The target is hypoxanthine DNA glycosylase from Methanosarcina acetivorans.

Target sequence: MIKRGFPAVLDENTEILILGSLPSDESIRKQQYYGNPGNDFWRLVGHAIGENLQDMAYEKKLKTLKHNRIGLWDVFKAGSREGSQDSKIGDEEINDFSGLKEMVPKLRLICFNGRKAGEYEPLLRGMGYETKVLPSSSGANRRFSKNRESEWEAVFRH

Starting minibinder sequence: QKTPKEIEEEVLKKFAKYYKETGGDLKKALKKLAKWVKEQGDNKNAKKVFRQFLESFGIKEEELQ

The predicted pose of the binder on its target:
């Protein structure tokens, strides 16, 4: 079954863009980035920027990200996946990044949330962007990444 | 006929495909991309994107021959 990613959440002031791979089934049902309650994304970013993002209504989460010059998107426009695991993604269609310089002229850092999205780091680096691959925000990664909190915090210090 | 933006998108997609096919071997992927770019004739946008890739990775064009 082909699943489709969400529109980018960004504007002309975006300085950091966080790319996942493809929304989980729960995120698709909710129509929300990182809508799976087991995913630590909102907690990790919230801690890093000093906001209680996880407890906000979704629209306020997005407004708060934009206010902090943080954007959201995914590497894949579409793909097939069984379940919610990144390792099961196939039949990939990549989003069109060729317009990023016009859409987000202040963009200075692209972060990849997890290794599947991070496989495409060379694409964005080849376009001239600074990049970083972050340990996945998935709850399944919680015990396997001792430095996850500090790596996510470091992104937002400059 | 493809627009300059559509050509740039195609170059990016070709690189991503070749990089995956070569198991993350950057120079092999760039060799494949260079061949494909030459097959596009005198397309300035394809050559521009390819040169950006070389520059970003610190790879000189003669290293791909």

Nothing here is measured; all structures and effects on binding are computed predictions.

## Design 1

Problem: E9K/F57N alters helices 1 and 3 of the starting binder, which has no reliable pose from which to read contacts. Does predicted binding go up, go down, or stay flat?

Solution: Up, by a lot, and this becomes the working design. Binder K9 forms a salt bridge with target D96 and rests against S98. Binder N57 hydrogen-bonds to the backbone of target P122 and contacts R125. Reversing the charge near an aspartate and offering an amide to the backbone are both plausible gains, but their shares cannot be separated.

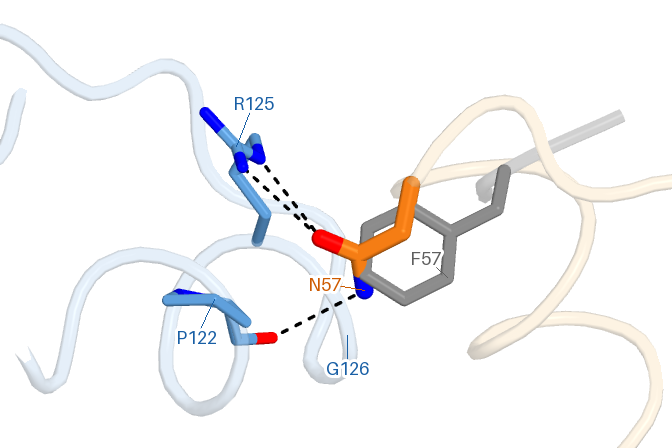
F57N near target P122, R125 and G126, with the old side chain gray, the new one orange and target residues blue. These views use one predicted model apiece and draw its polar contacts as dashes; some don't hold up in repeat predictions, and the text doesn't count them.

## Design 2

Problem: G23K/D25N changes two binder loop residues that have no lasting contact with the target. Is the predicted effect on affinity positive, negative, or null?

Solution: Negative. Neither new residue engages the target, while binder K9 loses its salt bridge to target D96 and binder Q52 its hydrogen bond to the backbone of target M127. Replacing glycine or adding positive charge may disturb the loop and shift the helices.

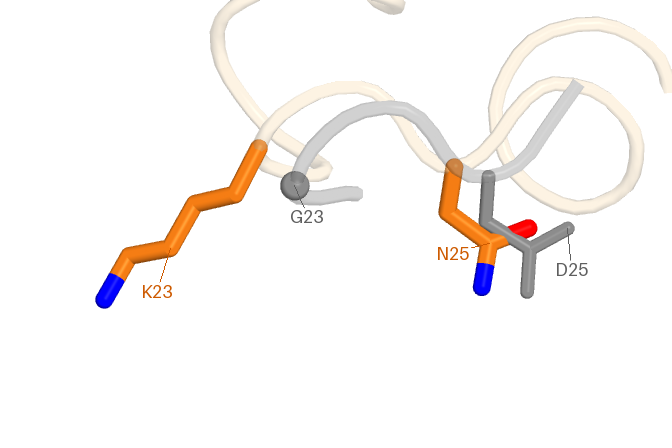
G23K/D25N, with no target residue near enough to draw.

## Design 3

Problem: F53L/N57F changes helix 3, where F53 lies against target L123 and G126, and N57 bonds to the backbone of target P122. Is it predicted to bind at least as well as the working design?

Solution: No, it falls far short, with no dependable pose. Phenylalanine cannot make the side-chain hydrogen bonds of asparagine, a likely cost, though leucine at binder position 53 may also contribute.

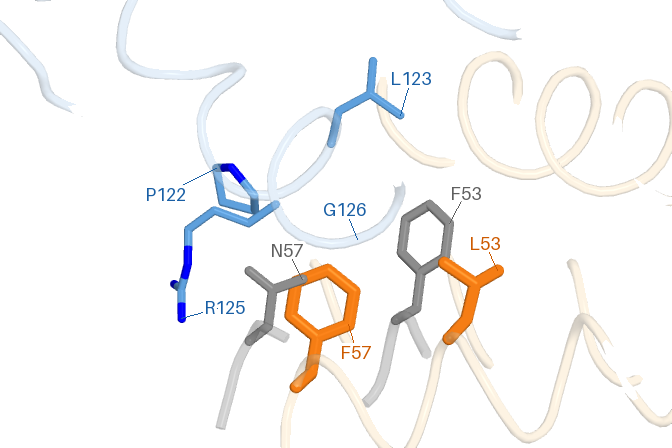
F53L/N57F beside target P122, L123, R125 and G126.

## Design 4

Problem: F15M/N57W replaces a helix 1 ring that touches target P122 and L123, along with the asparagine against target P122 and R125. Should we expect a downgrade from the working design?

Solution: Yes, a large one. Binder W57 keeps the backbone hydrogen bond and the packing, but M15 only grazes target L123. Salt bridges rearrange, and binder Q52 loses its bonds to the backbone of target G126 and M127. Either the missing ring or the bulk of tryptophan could be responsible.

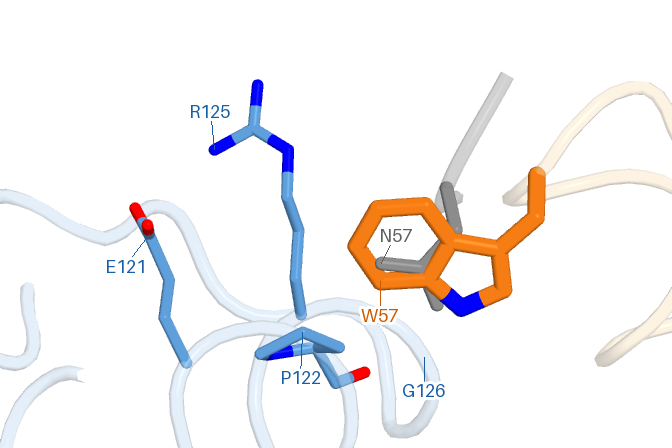
N57W beside target E121, P122, R125 and G126.

## Design 5

Problem: A16I/K20T alters helix 1, where A16 brushes target I94 and K20 hydrogen-bonds to the backbone of target E92. Is modelled binding up, down, or flat?

Solution: Sharply down, and the binder's placement becomes uncertain. Branched isoleucine may crowd a space suited to alanine, and threonine probably lacks the reach of lysine. Both also favor a helix less than the residues they replace.

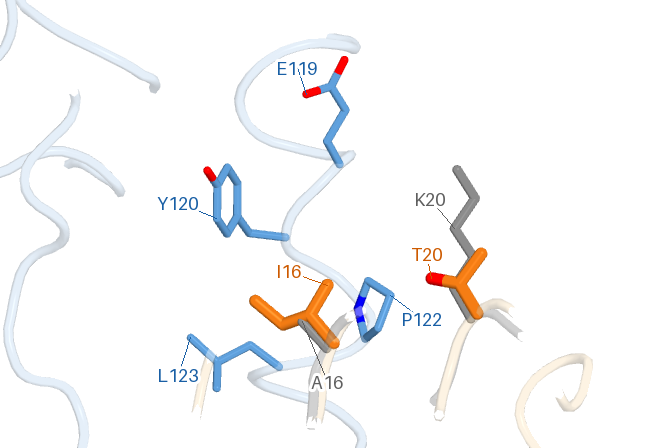
A16I/K20T near target E119, Y120, P122 and L123, with the old binder overlaid on the new pose.

## Design 6

Problem: K5A/K20R replaces two helix 1 lysines, one paired with target E102 and the other bonded to the backbone of target E92. Is the computed effect on affinity positive, negative, or null?

Solution: Slightly negative. Binder A5 makes no stable contact, and R20 leans on target E92 without the hydrogen bond. Those losses seem to just outweigh a new contact between binder L12 and target L123.

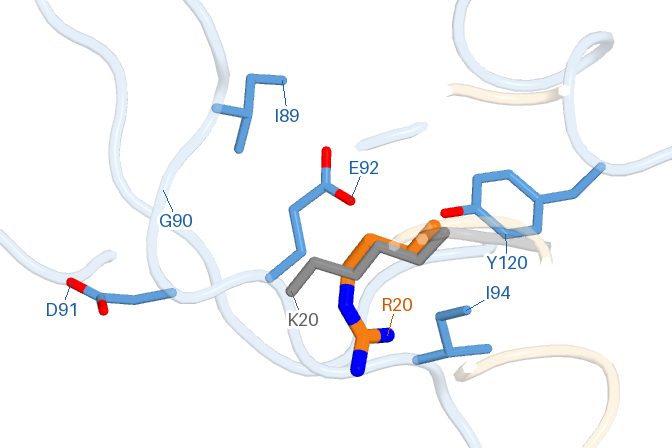
K20R among target residues including E92, I94 and Y120.

## Design 7

Problem: G24E/S56N replaces a loop glycine with no regular target partner and a helix 3 serine bonded to the backbone of target R125. Does its predicted binding clear the bar set by the working design, still design 1?

Solution: Yes, it surpasses it and becomes the working design. Binder E24 packs against target Y120 and hydrogen-bonds to it, despite the like charge of target E119 nearby. Binder N56 bonds to the backbone of target G126, and binder L12 meets target L123, while binder Q52 gives up its bonds to the target backbone. The added hold on the tyrosine may outweigh the repulsion, but either substitution could supply the gain.

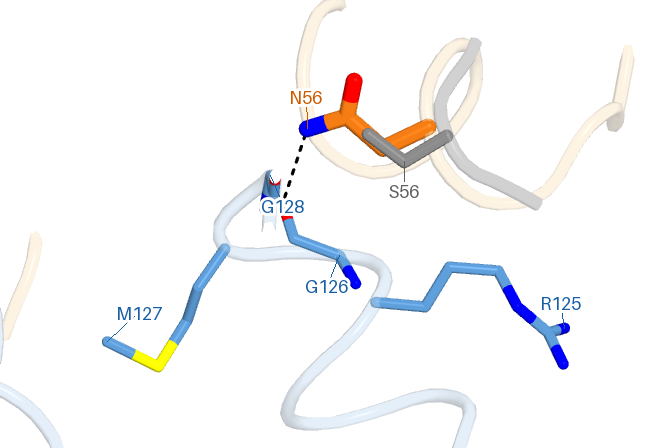
S56N beside target R125, G126, M127 and G128.

## Design 8

Problem: Y19L/F53I removes two binder rings. Y19, in helix 1, bonds to the backbone of target E119 and covers Y120 and P122, while binder F53 rests on target G126. Is this a predicted downgrade?

Solution: Yes, a severe one, leaving no trustworthy pose. Leucine lacks the hydroxyl and broad face of tyrosine, which may matter in this setting, but this pair alone cannot show which substitution is at fault.

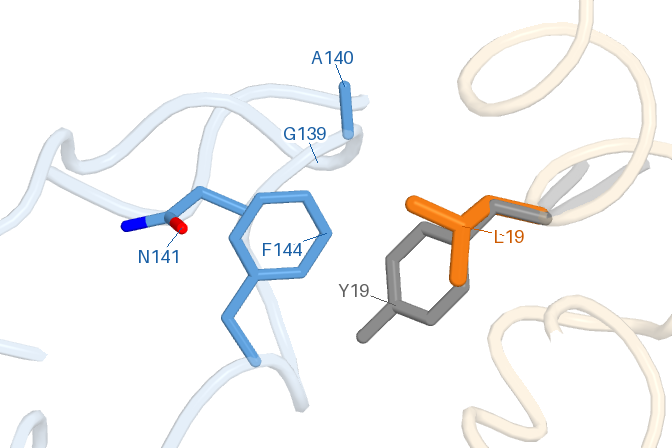
Y19L near target G139, A140, N141 and F144, with the old binder overlaid on the new pose.

## Design 9

Problem: K27I/F53I changes a helix 2 lysine with no sustained target contact and the helix 3 ring on target G126. Does predicted binding move up, move down, or stay flat?

Solution: Up, and this is now the working design. Binder I53 still lies on target G126, and binder I27 stays off the target. Binder K9 switches from target D96 to E102, which binder K5 releases, and binder K13 takes up target D96 and S98. Contacts at the substituted sites do not explain the gain. Since I53 is acceptable here, suspicion in design 8 falls on Y19L.

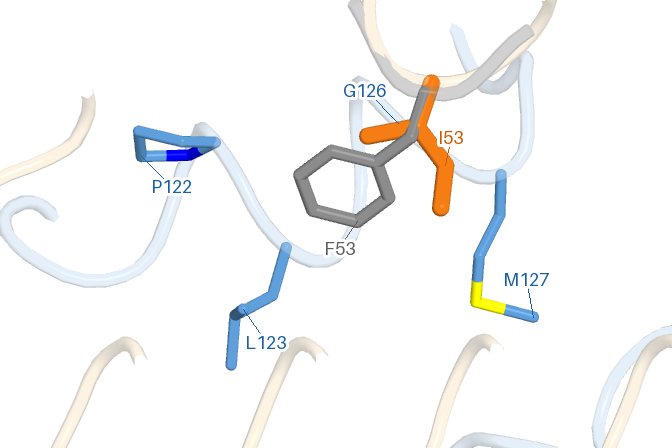
F53I beside target P122, L123, G126 and M127.

## Design 10

Problem: K9Q/Y19L replaces the lysine touching target S98 and E102, and the tyrosine that bonds to the backbone of target E119 and spans Y120, P122 and L123. Is the expected effect on affinity positive, negative, or null?

Solution: Strongly negative, and no convincing pose emerges. Neutral glutamine cannot form a salt bridge, and Y19L again accompanies a collapse with the neighboring loop unchanged. Both may contribute.

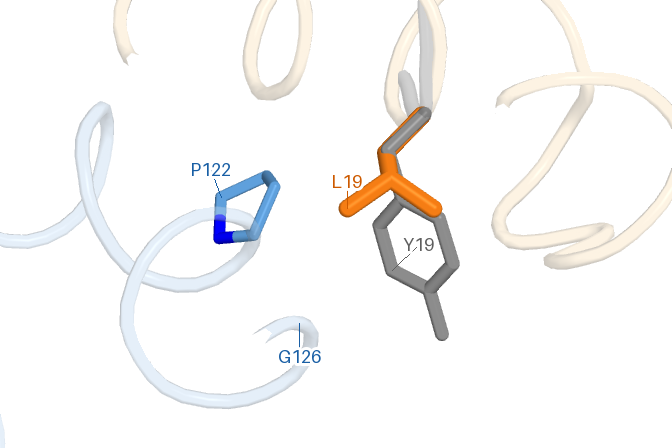
Y19L near target P122 and G126, with the old binder overlaid on the new pose.

## Design 11

Problem: K13Q/I53N changes the helix 1 lysine at target D96 and S98, and the isoleucine on target G126. Is it predicted to at least match the working design?

Solution: No, it falls slightly short. Binder Q13 only skims target D96, while binder N53 retains the contact with target G126. Binder K9 and K5 return to target D96 and E102, perhaps cushioning the loss, but binder E8 and L26 let go of target K101 and P122, respectively.

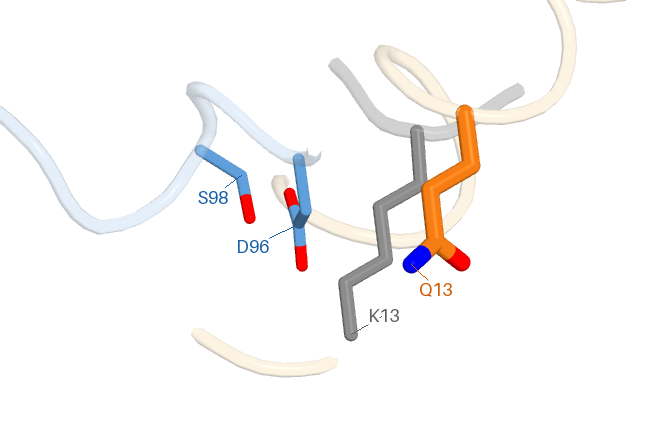
K13Q beside target D96 and S98.

## Design 12

Problem: Y19L/E24G replaces the tyrosine across target E119, Y120, P122 and L123, and the loop glutamate bonded to target Y120. Should its predicted binding count as a downgrade?

Solution: No, it is essentially a lateral move, and the working design stays. Binder L19 keeps the packing on target Y120, P122 and L123 without the hydrogen bond, and binder G24 hardly reaches target E119. The tyrosine is therefore dispensable in this context. A flexible glycine, free of charge repulsion, may let leucine settle in a way that binder E24 prevents in designs 8 and 10.

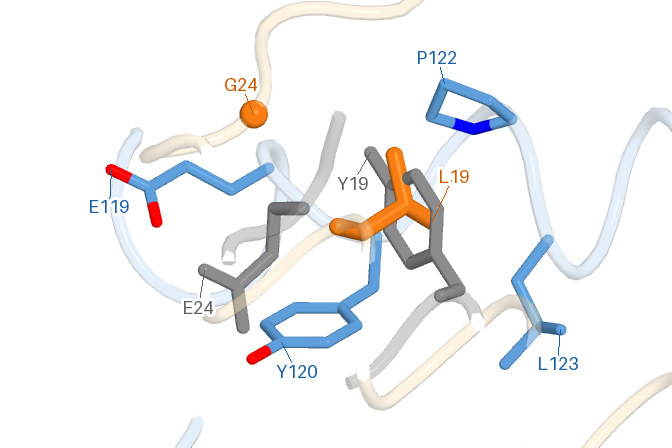
Y19L/E24G beside target E119, Y120, P122 and L123.

## Design 13

Problem: K9S/F15Y shortens the lysine at target S98 and E102 and adds a hydroxyl to the ring on target P122 and L123. Is computed binding up, down, or flat?

Solution: Flat, so neither substitution is kept. Binder S9 hydrogen-bonds to target S98, and binder Y15 bonds to the backbone of target P122 while touching L123 and G126. Binder K5 takes over the salt bridge to target E102, suggesting that nearby lysines can cover for one another.

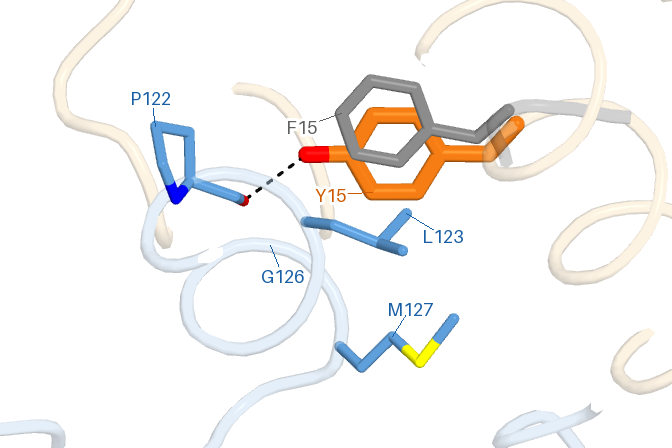
F15Y beside target P122, L123, G126 and M127.

## Design 14

Problem: A16I/N56V replaces the alanine now against target L123 and the asparagine bonded to the backbone of target G126. Is the modelled effect on affinity positive, negative, or null?

Solution: Negative by a wide margin, with no settled pose. Valine has no side-chain group for hydrogen bonding, and isoleucine may crowd the interface, as suspected in design 5. Neither design tests A16I alone.

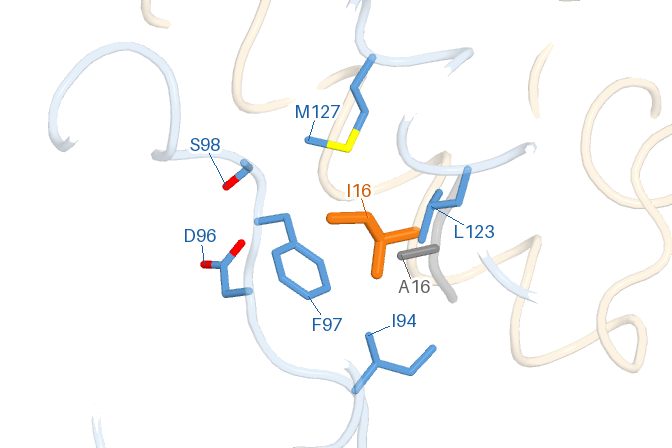
A16I among target residues including I94, F97, L123 and M127.

## Design 15

Problem: I53L/N56T changes two helix 3 residues that rest on target G126, the asparagine also bonding to its backbone. Is binding expected to be at least as good as in the working design?

Solution: No, it falls well below that bar, and the binder cannot be placed reliably. Threonine may be poorly shaped to keep the bond. Leucine at binder position 53 also appears in design 3, so its shape may be a liability too.

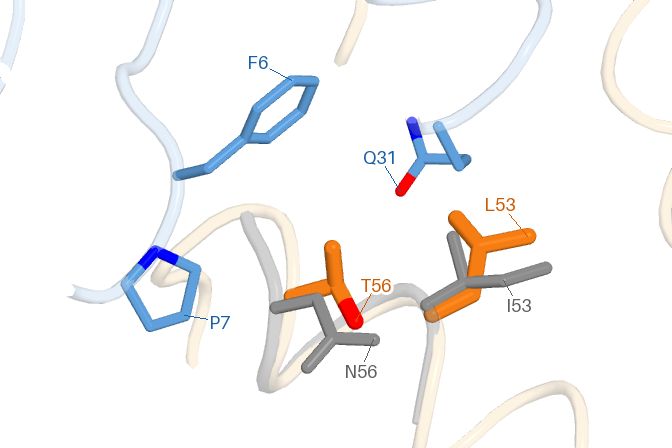
I53L/N56T near target F6, P7 and Q31, with the old binder overlaid on the new pose.

## What the predictions favor

Design 9 is the best overall. It carries E9K/G24E/K27I/F53I/S56N/F57N, has a confidently modelled interface, and is predicted to bind far better than the start.

Final sequence: QKTPKEIEKEVLKKFAKYYKETGEDLIKALKKLAKWVKEQGDNKNAKKVFRQILENNGIKEEELQ

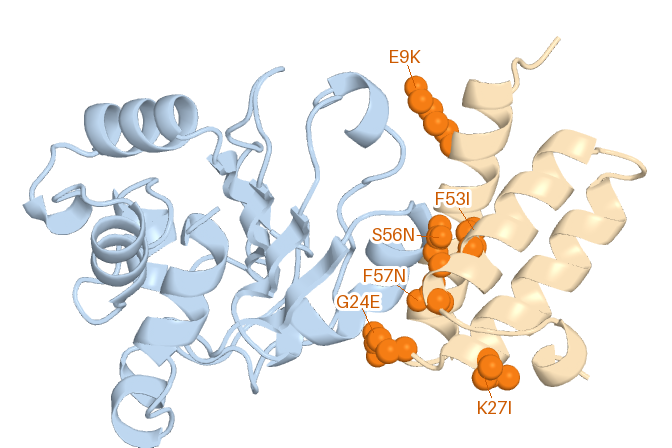
The final complex, with the target pale blue, the binder pale orange and side chains that differ from the start as orange spheres.

On binder helix 1, the predictions favor complementary charges: K9, K13 and K20 face target E102, D96 and E92, and binder E8 faces target K101. The nonpolar patch at target P122 and L123 appears to suit a ring at binder position 15, a small residue at 16 and tyrosine at 19, flanked by binder L12 and L26. Glutamate at binder position 24 adds a bond to target Y120.

On helix 3, they favor asparagines at 56 and 57, which hydrogen-bond to the backbone of target G126 and P122, with isoleucine at binder position 53 resting on target G126.

They argue against A16I, F15M, leucine at 53, valine or threonine at 56, aromatic residues at 57, G23K/D25N in the loop, and Y19L while binder E24 remains. Each warning rests on paired substitutions, so blame for any single one is an inference.